# Mutating a nanobody against a Methanobrevibacter RNA-binding protein

How does a binder hold on to a surface where acidic side chains surround small hydrophobic patches? Burying a carboxylate is costly unless it finds a partner, while nonpolar groups need a close fit. Our site, formed by helices and adjoining loops of an RNA-binding protein from Methanobrevibacter, poses both problems. The binder is a 116-residue nanobody. All structures and outcomes here are computed, with no experiment behind them.

Target: MIHNIRYRIFVYENEDETVIIDSLCNILPTAKPDKEIAEGLTGNPITIISGKITKKRESKDFVAKLLASEDLDKDKFSKDLDKKMDKNGNLFLRLSKEAALEEKLKIVDSGDSIHLKIKIAAFPAKKEIAIPIAKELFEC

Starting nanobody: QVQLQESGGGLVQAGGSLRLSCVASGRNSSIYRAVWFRQAPGKERKFVAAIVDSGAQYAESVKGRFTISRDNAKNTVHLQMNSLKPEDTAVYYCHSRFSPGSPGYWGKGTQVTVSS

Numbering runs sequentially along each chain, without an antibody scheme. At the start, the binder's CDR2 lies along target E15 to D22, its R33 and R97 form salt bridges with target D22 and E103, and its framework aromatics cover target E98, L101 and E102. Each trial mutates the template, the best design so far.

Trial 1. Applied to this binder, D53->L + Q57->H is predicted to be highly detrimental to binding. In CDR2, D53 only grazes target T18, but Q57 rests against target E15 and V19 and hydrogen bonds to the backbone of D16. A shorter, stiffer histidine may miss that bond, though the variant has no reliable pose in which to check.

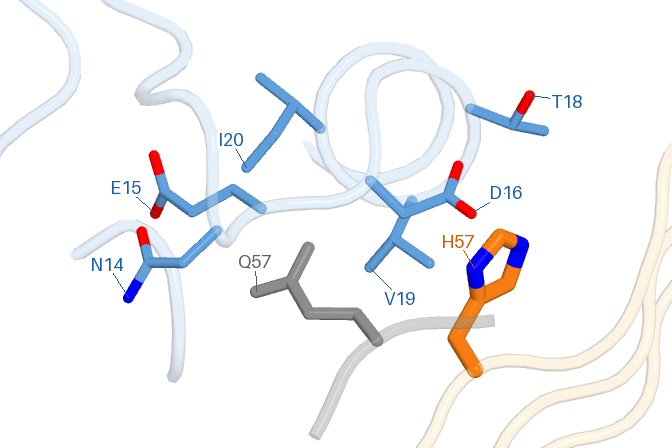
Q57->H near target E15, D16 and V19, with the old side chain gray, the new one orange and target residues blue. Each close-up shows one of several predicted models, with close polar atoms joined by dashes; the text follows the consensus of the predictions, so the two can differ.

Trial 2. The binder bearing Q57->F + R97->Y is expected to engage the target far less tightly than the template does. Phenylalanine cannot make Q57's hydrogen bond, and tyrosine lacks the charge that pairs CDR3's R97 with target D22 and E103. Either loss could explain why no convincing complex forms.

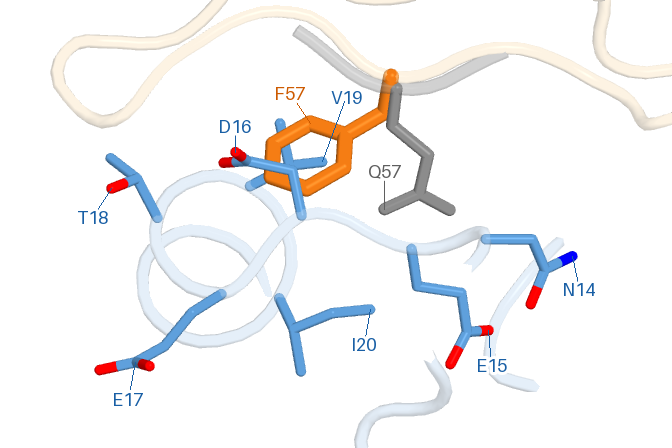
Q57->F laid onto the template's pose, beside target E15, D16 and V19.

Trial 3. If V52->N + G104->K goes ahead, the template remains the better predicted binder by a wide margin. CDR2's V52 nestles against target T18, V19 and D22, while the backbone of CDR3's G104 hydrogen bonds to target E103. Asparagine makes a hydrophobic contact polar, and lysine may crowd the backbone bond. The variant's placement is uncertain.

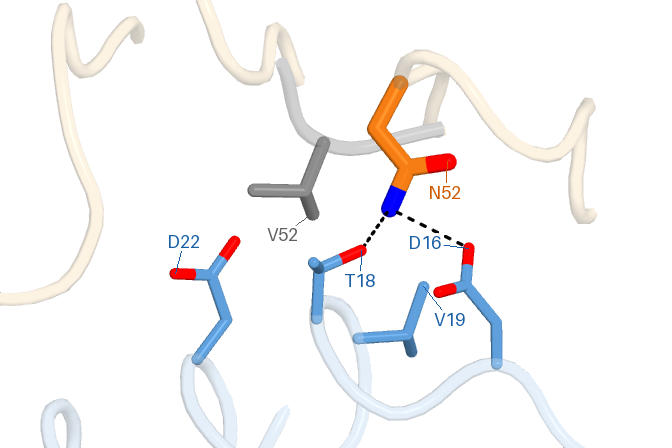
V52->N beside target T18, V19 and D22.

Trial 4. V52->N + D53->T is predicted to harm binding severely, again leaving no dependable pose. Since D53 hardly reaches target T18, suspicion falls on replacing the valine that covers target V19 with an amide. Asparagine has now appeared in two poor variants, although never alone.

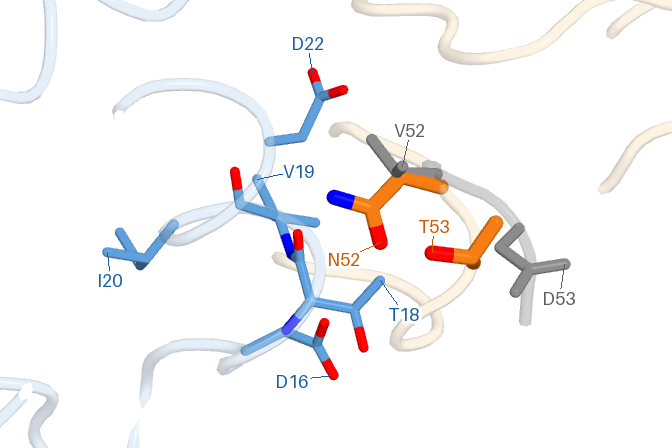
V52->N + D53->T overlaid on the template's pose, near target T18, V19 and D22.

Trial 5. With S54->R + G55->R + Q57->M, the modelled binder holds the target much less tightly than the template does. In CDR2, S54 has no lasting contact, and G55 skims target D16, T18 and V19. Arginine suits an acidic surface in principle, but may be too large where glycine sat. Q57's hydrogen bond goes too, and without a settled pose the causes cannot be separated.

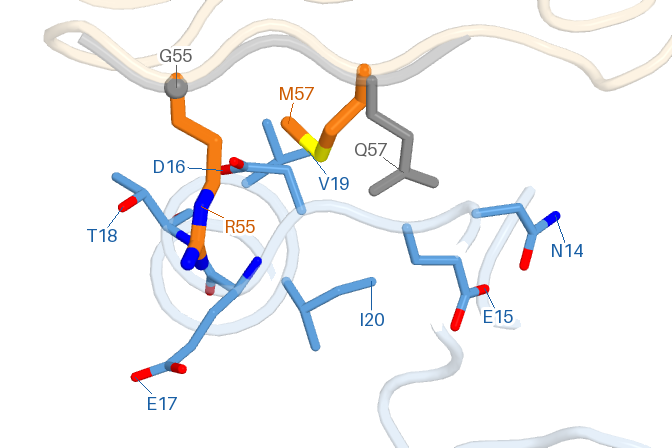
Q57->M and G55->R laid onto the template's pose, along target N14 to I20.

Trial 6. If we make A50->S + D53->I + Q57->H, the template is predicted to stay far ahead. A50 and Q57 both lean on target V19, so a hydroxyl and a rigid ring may spoil the fit around it, while D53 gives up only a faint contact with target T18. No credible binding arrangement emerges.

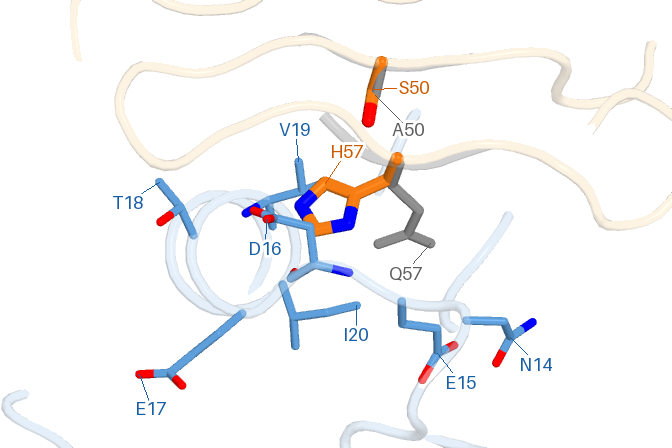
Q57->H and A50->S superimposed on the template's pose, near target E15, D16 and V19.

Trial 7. Applied to the template, Y32->R + H95->W is computed to be very damaging. CDR1's Y32 hydrogen bonds to target D22, and CDR3's H95 fits against target E102 and E103. Arginine could serve D22, but would join nearby positive charges, and tryptophan may overfill the histidine's space. There is no trustworthy pose to test either idea.

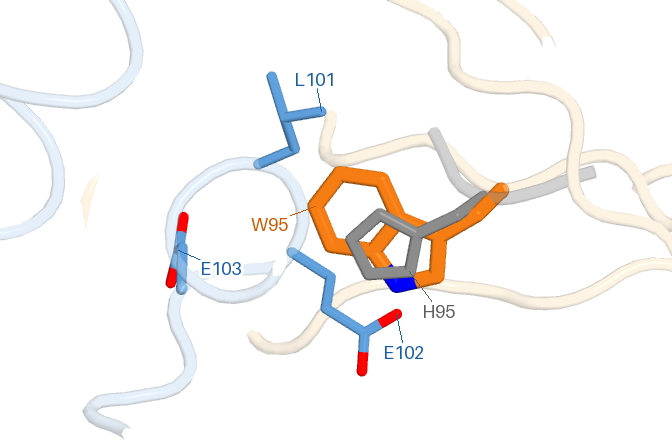
H95->W beside target L101, E102 and E103.

Trial 8. The binder bearing R97->V + S102->K is predicted to engage less tightly than the template does. Valine gives up the salt bridges to target D22 and E103 and merely brushes E103. The CDR3 lysine, like the serine before it, scarcely reaches that glutamate. Binder R33 and E60 gain hydrogen bonds to target N26 and N14 respectively, but R33 and F37 lose contacts with target L101, and A50 with target V19. Moving the positive charge along the loop apparently does not replace R97.

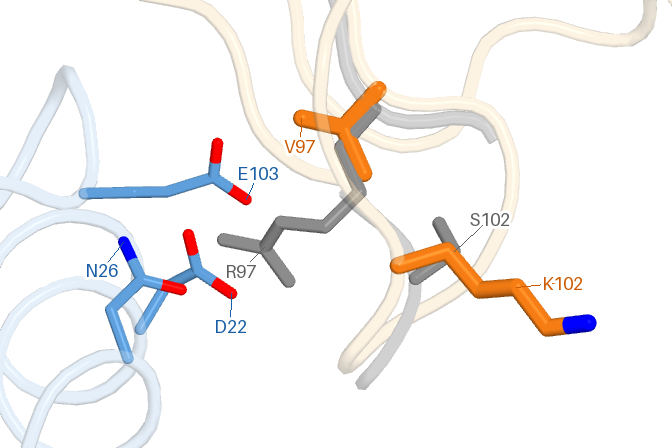
R97->V + S102->K near target D22, N26 and E103.

Trial 9. If R33->Y + P103->S goes ahead, the template is expected to be much the better binder. CDR1's R33 pairs with target D22 and E103 and hydrogen bonds to the backbone of L101. A broad tyrosine ring may fit poorly there. Binder P103 makes little contact, but replacing it could loosen CDR3. The variant finds no clear position.

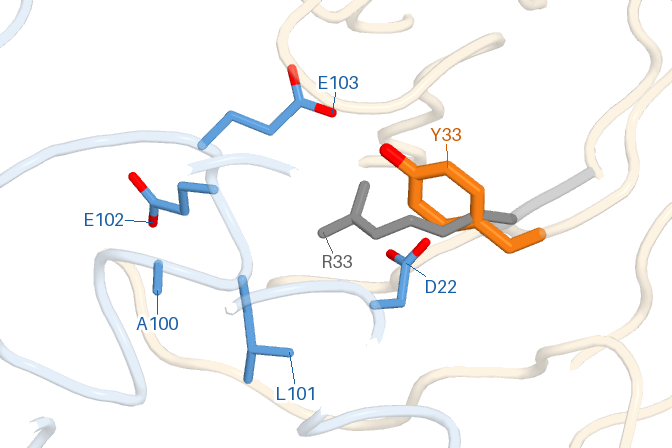
R33->Y laid onto the template's pose, near target D22, L101 and E103.

Trial 10. G55->A + R97->I + P103->F is predicted to be strongly detrimental, with no well-defined complex. Isoleucine cannot keep R97's salt bridges to target D22 and E103. Binder G55 and P103 touch the target only lightly, but their larger replacements might reshape the loops, adding to the cost of the lost charge.

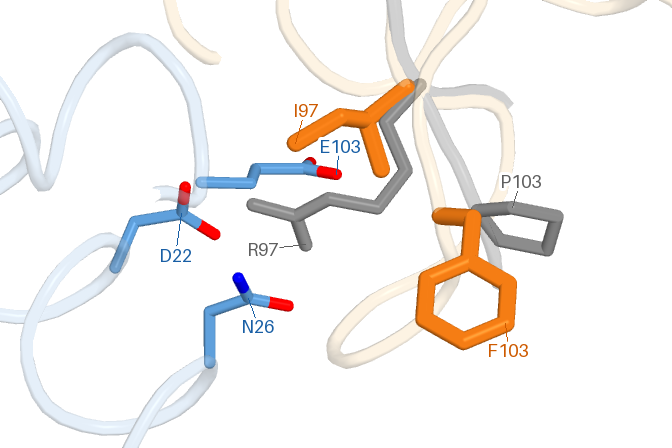
R97->I and P103->F overlaid on the template's pose, near target D22, N26 and E103.

Trial 11. The binder bearing G55->S + A56->T is expected to engage the target more tightly than the template does. Where glycine only skimmed the surface, S55 sits against target T18 and hydrogen bonds to it. T56, like the alanine, stays at the fringe of target D16 and V19. A small hydroxyl meeting a threonine is the likeliest explanation, although T56 could help shape CDR2. This variant becomes the template.

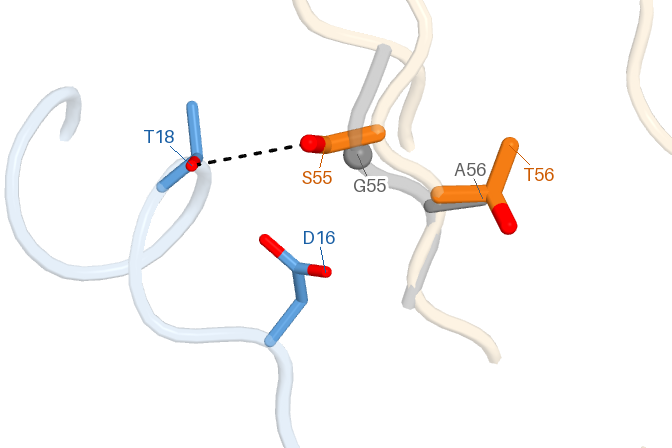
G55->S + A56->T beside target D16 and T18.

Trial 12. If V52->L + Q57->M goes ahead, the new template keeps a large predicted lead. Leucine adds bulk against target T18, V19 and D22, and methionine surrenders the hydrogen bond to the target's D16 backbone. Both could plausibly cover a hydrophobic patch, yet this variant cannot be placed with confidence.

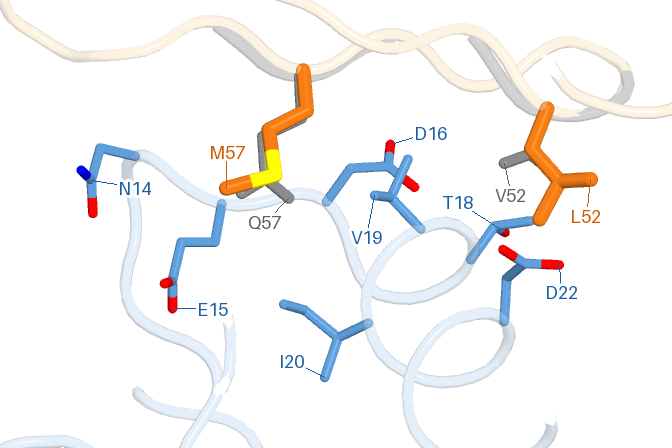
V52->L + Q57->M laid onto the template's pose, near target E15, D16, V19 and D22.

Trial 13. Applied to this binder, S55->G + Q57->R is predicted to weaken binding sharply. Glycine removes the packing and hydrogen bond at target T18. Arginine might pair with target E15 or D16, but would also put a charge beside hydrophobic V19. The pose is too uncertain to say which mutation matters more.

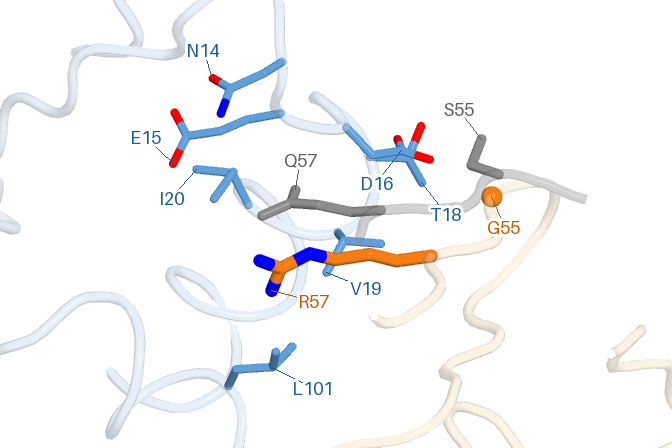
Q57->R + S55->G near target E15, D16, T18 and V19.

Trial 14. The binder bearing V52->L + Q57->M + G101->R is modelled to engage more tightly than the template does. M57 trades glutamine's hydrogen bond for packing across target E15, D16, I20 and L101, while L52 rests on target D22 alone. Binder Y32 packs against and hydrogen bonds to D22, R33 gains a bond to the target's V19 backbone, and R97 loses one to target N26. Only G101->R separates this design from trial 12, so it makes the difference in this background. Yet this CDR3 arginine, like the glycine, has no steady contact, so the contacts don't explain its effect. Long-range attraction or a changed loop shape might. All three mutations carry forward.

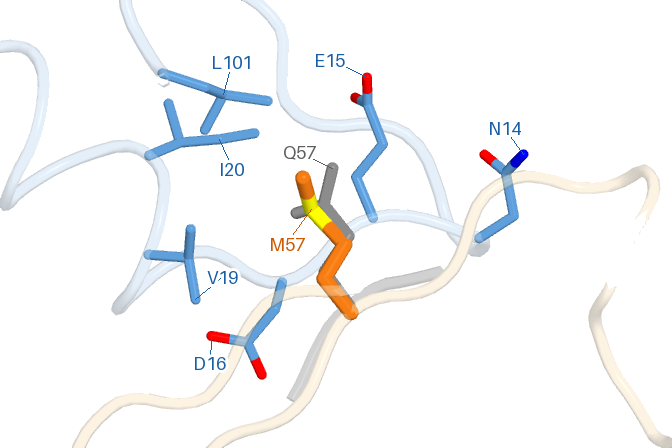
Q57->M among target E15, D16, I20 and L101.

Trial 15. If R33->M + D53->G goes ahead, the template is predicted to be outperformed. By now R33 has a salt bridge to target D22 and hydrogen bonds to S23 and the backbones of V19 and L101. Methionine gives these up, only brushing V19, D22 and L101, and Y32 stops packing on D22. However, binder L52 settles onto target V19, and H95 gains a hydrogen bond to target E103. Position 53 makes no steady contact before or after. Perhaps a neutral residue at 33 is cheaper to bury, or glycine relaxes CDR2 while removing a negative charge near an acidic surface. Both mutations join the template.

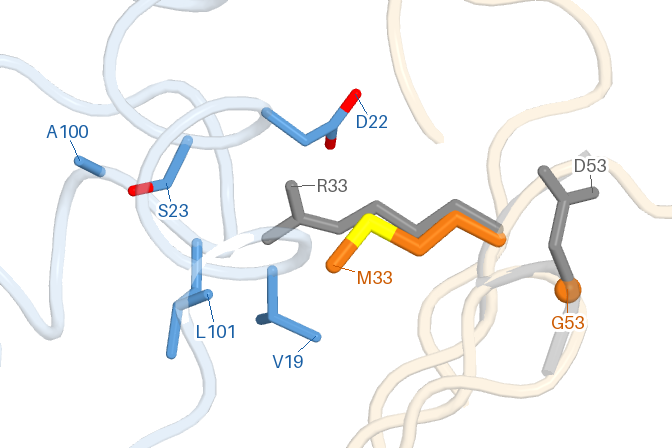
R33->M + D53->G with target V19, D22, S23 and L101.

Trial 16. M33->V + V35->M + R101->W is predicted to be very harmful to binding. In this template, binder R101 lies against target P29 and hydrogen bonds to its backbone. Tryptophan could cover a proline, but sacrifices the charge and flexible reach. The CDR1 mutations also shift bulk beside target L101, which M33 and V35 touch lightly. No reliable pose remains to distinguish these effects.

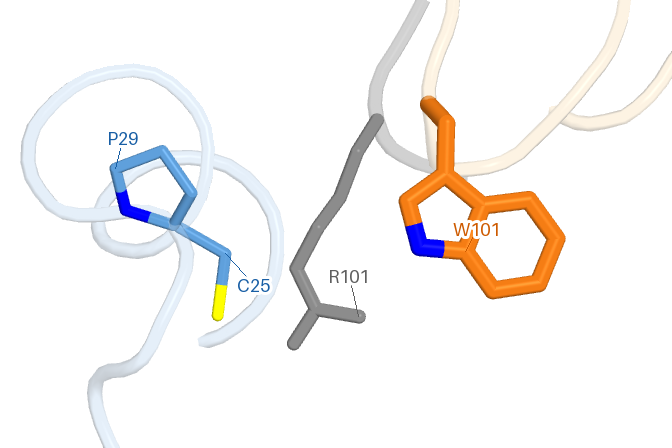
R101->W superimposed on the template's pose, near target C25 and P29.

Trial 17. With S55->G + R97->N, the binder is expected to engage far less tightly than the template does, and its position is unresolved. Glycine abandons the packing on target T18, and asparagine is too short and uncharged to reproduce the salt bridges to target D22 and E103. With R33 gone, those acids may depend even more on R97.

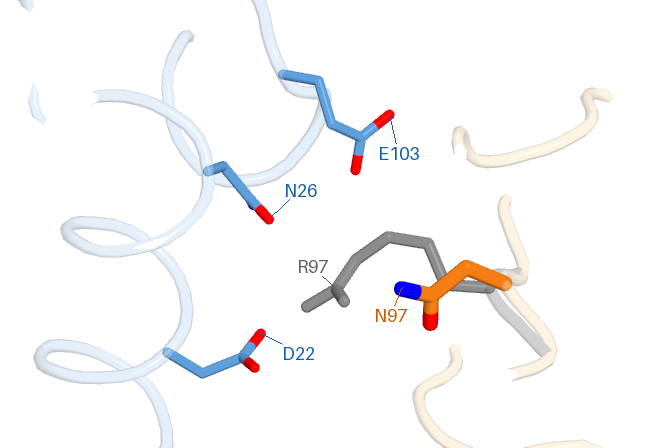
R97->N laid onto the template's pose, near target D22, N26 and E103.

Trial 18. If L52->V + S55->I goes ahead, the template is by far the better predicted binder. L52 spans target T18, V19 and D22, with S55 against T18. Valine served in earlier templates, so branched isoleucine crowding T18 is the stronger suspect, though the remodelled loop may now need leucine. The variant has no secure pose.

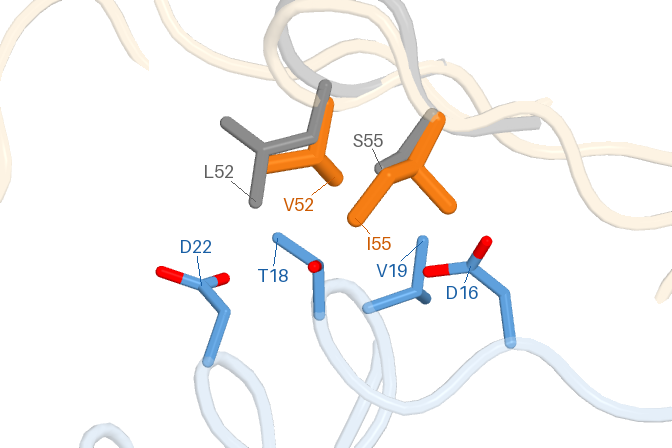
L52->V + S55->I overlaid on the template's pose, near target D16, T18, V19 and D22.

The best design is the one from trial 15, carrying R33->M + V52->L + D53->G + G55->S + A56->T + Q57->M + G101->R. Its interface is confidently modelled, and it is predicted to bind far better than the starting nanobody.

Final nanobody: QVQLQESGGGLVQAGGSLRLSCVASGRNSSIYMAVWFRQAPGKERKFVAAILGSSTMYAESVKGRFTISRDNAKNTVHLQMNSLKPEDTAVYYCHSRFSPRSPGYWGKGTQVTVSS

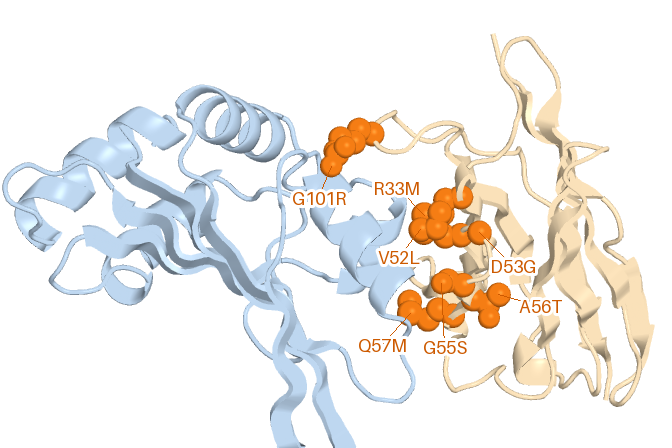
The whole final complex, with the target pale blue, the binder pale orange and side chains that differ from the start as orange spheres.

So what does this target want? The predictions favor a well-placed positive charge at binder R97, pairing with target D22 and E103, supported by hydrogen bonds from Y32, H95 and the G104 backbone. In CDR2, they favor a small serine at 55 against target T18, with aliphatic L52 and flexible M57 covering the patch around target V19. That last pair succeeds only alongside binder R101, which ends up at target P29.

The framework supplies the rest, though it goes untested. Binder F37, F47 and W106 cover target E98, L101 and E102, while binder E44, R45 and E60 pair with target K106, E102 and N14 respectively.

The predictions argue against replacing R97, putting asparagine at 52, bulky residues at 55, or rings at 33 and 57, though each was tried only alongside other mutations. Nor do they reward every salt bridge, since the best design does without R33. They favor charge where it meets the acids well, and close, uncharged packing over the patch between them.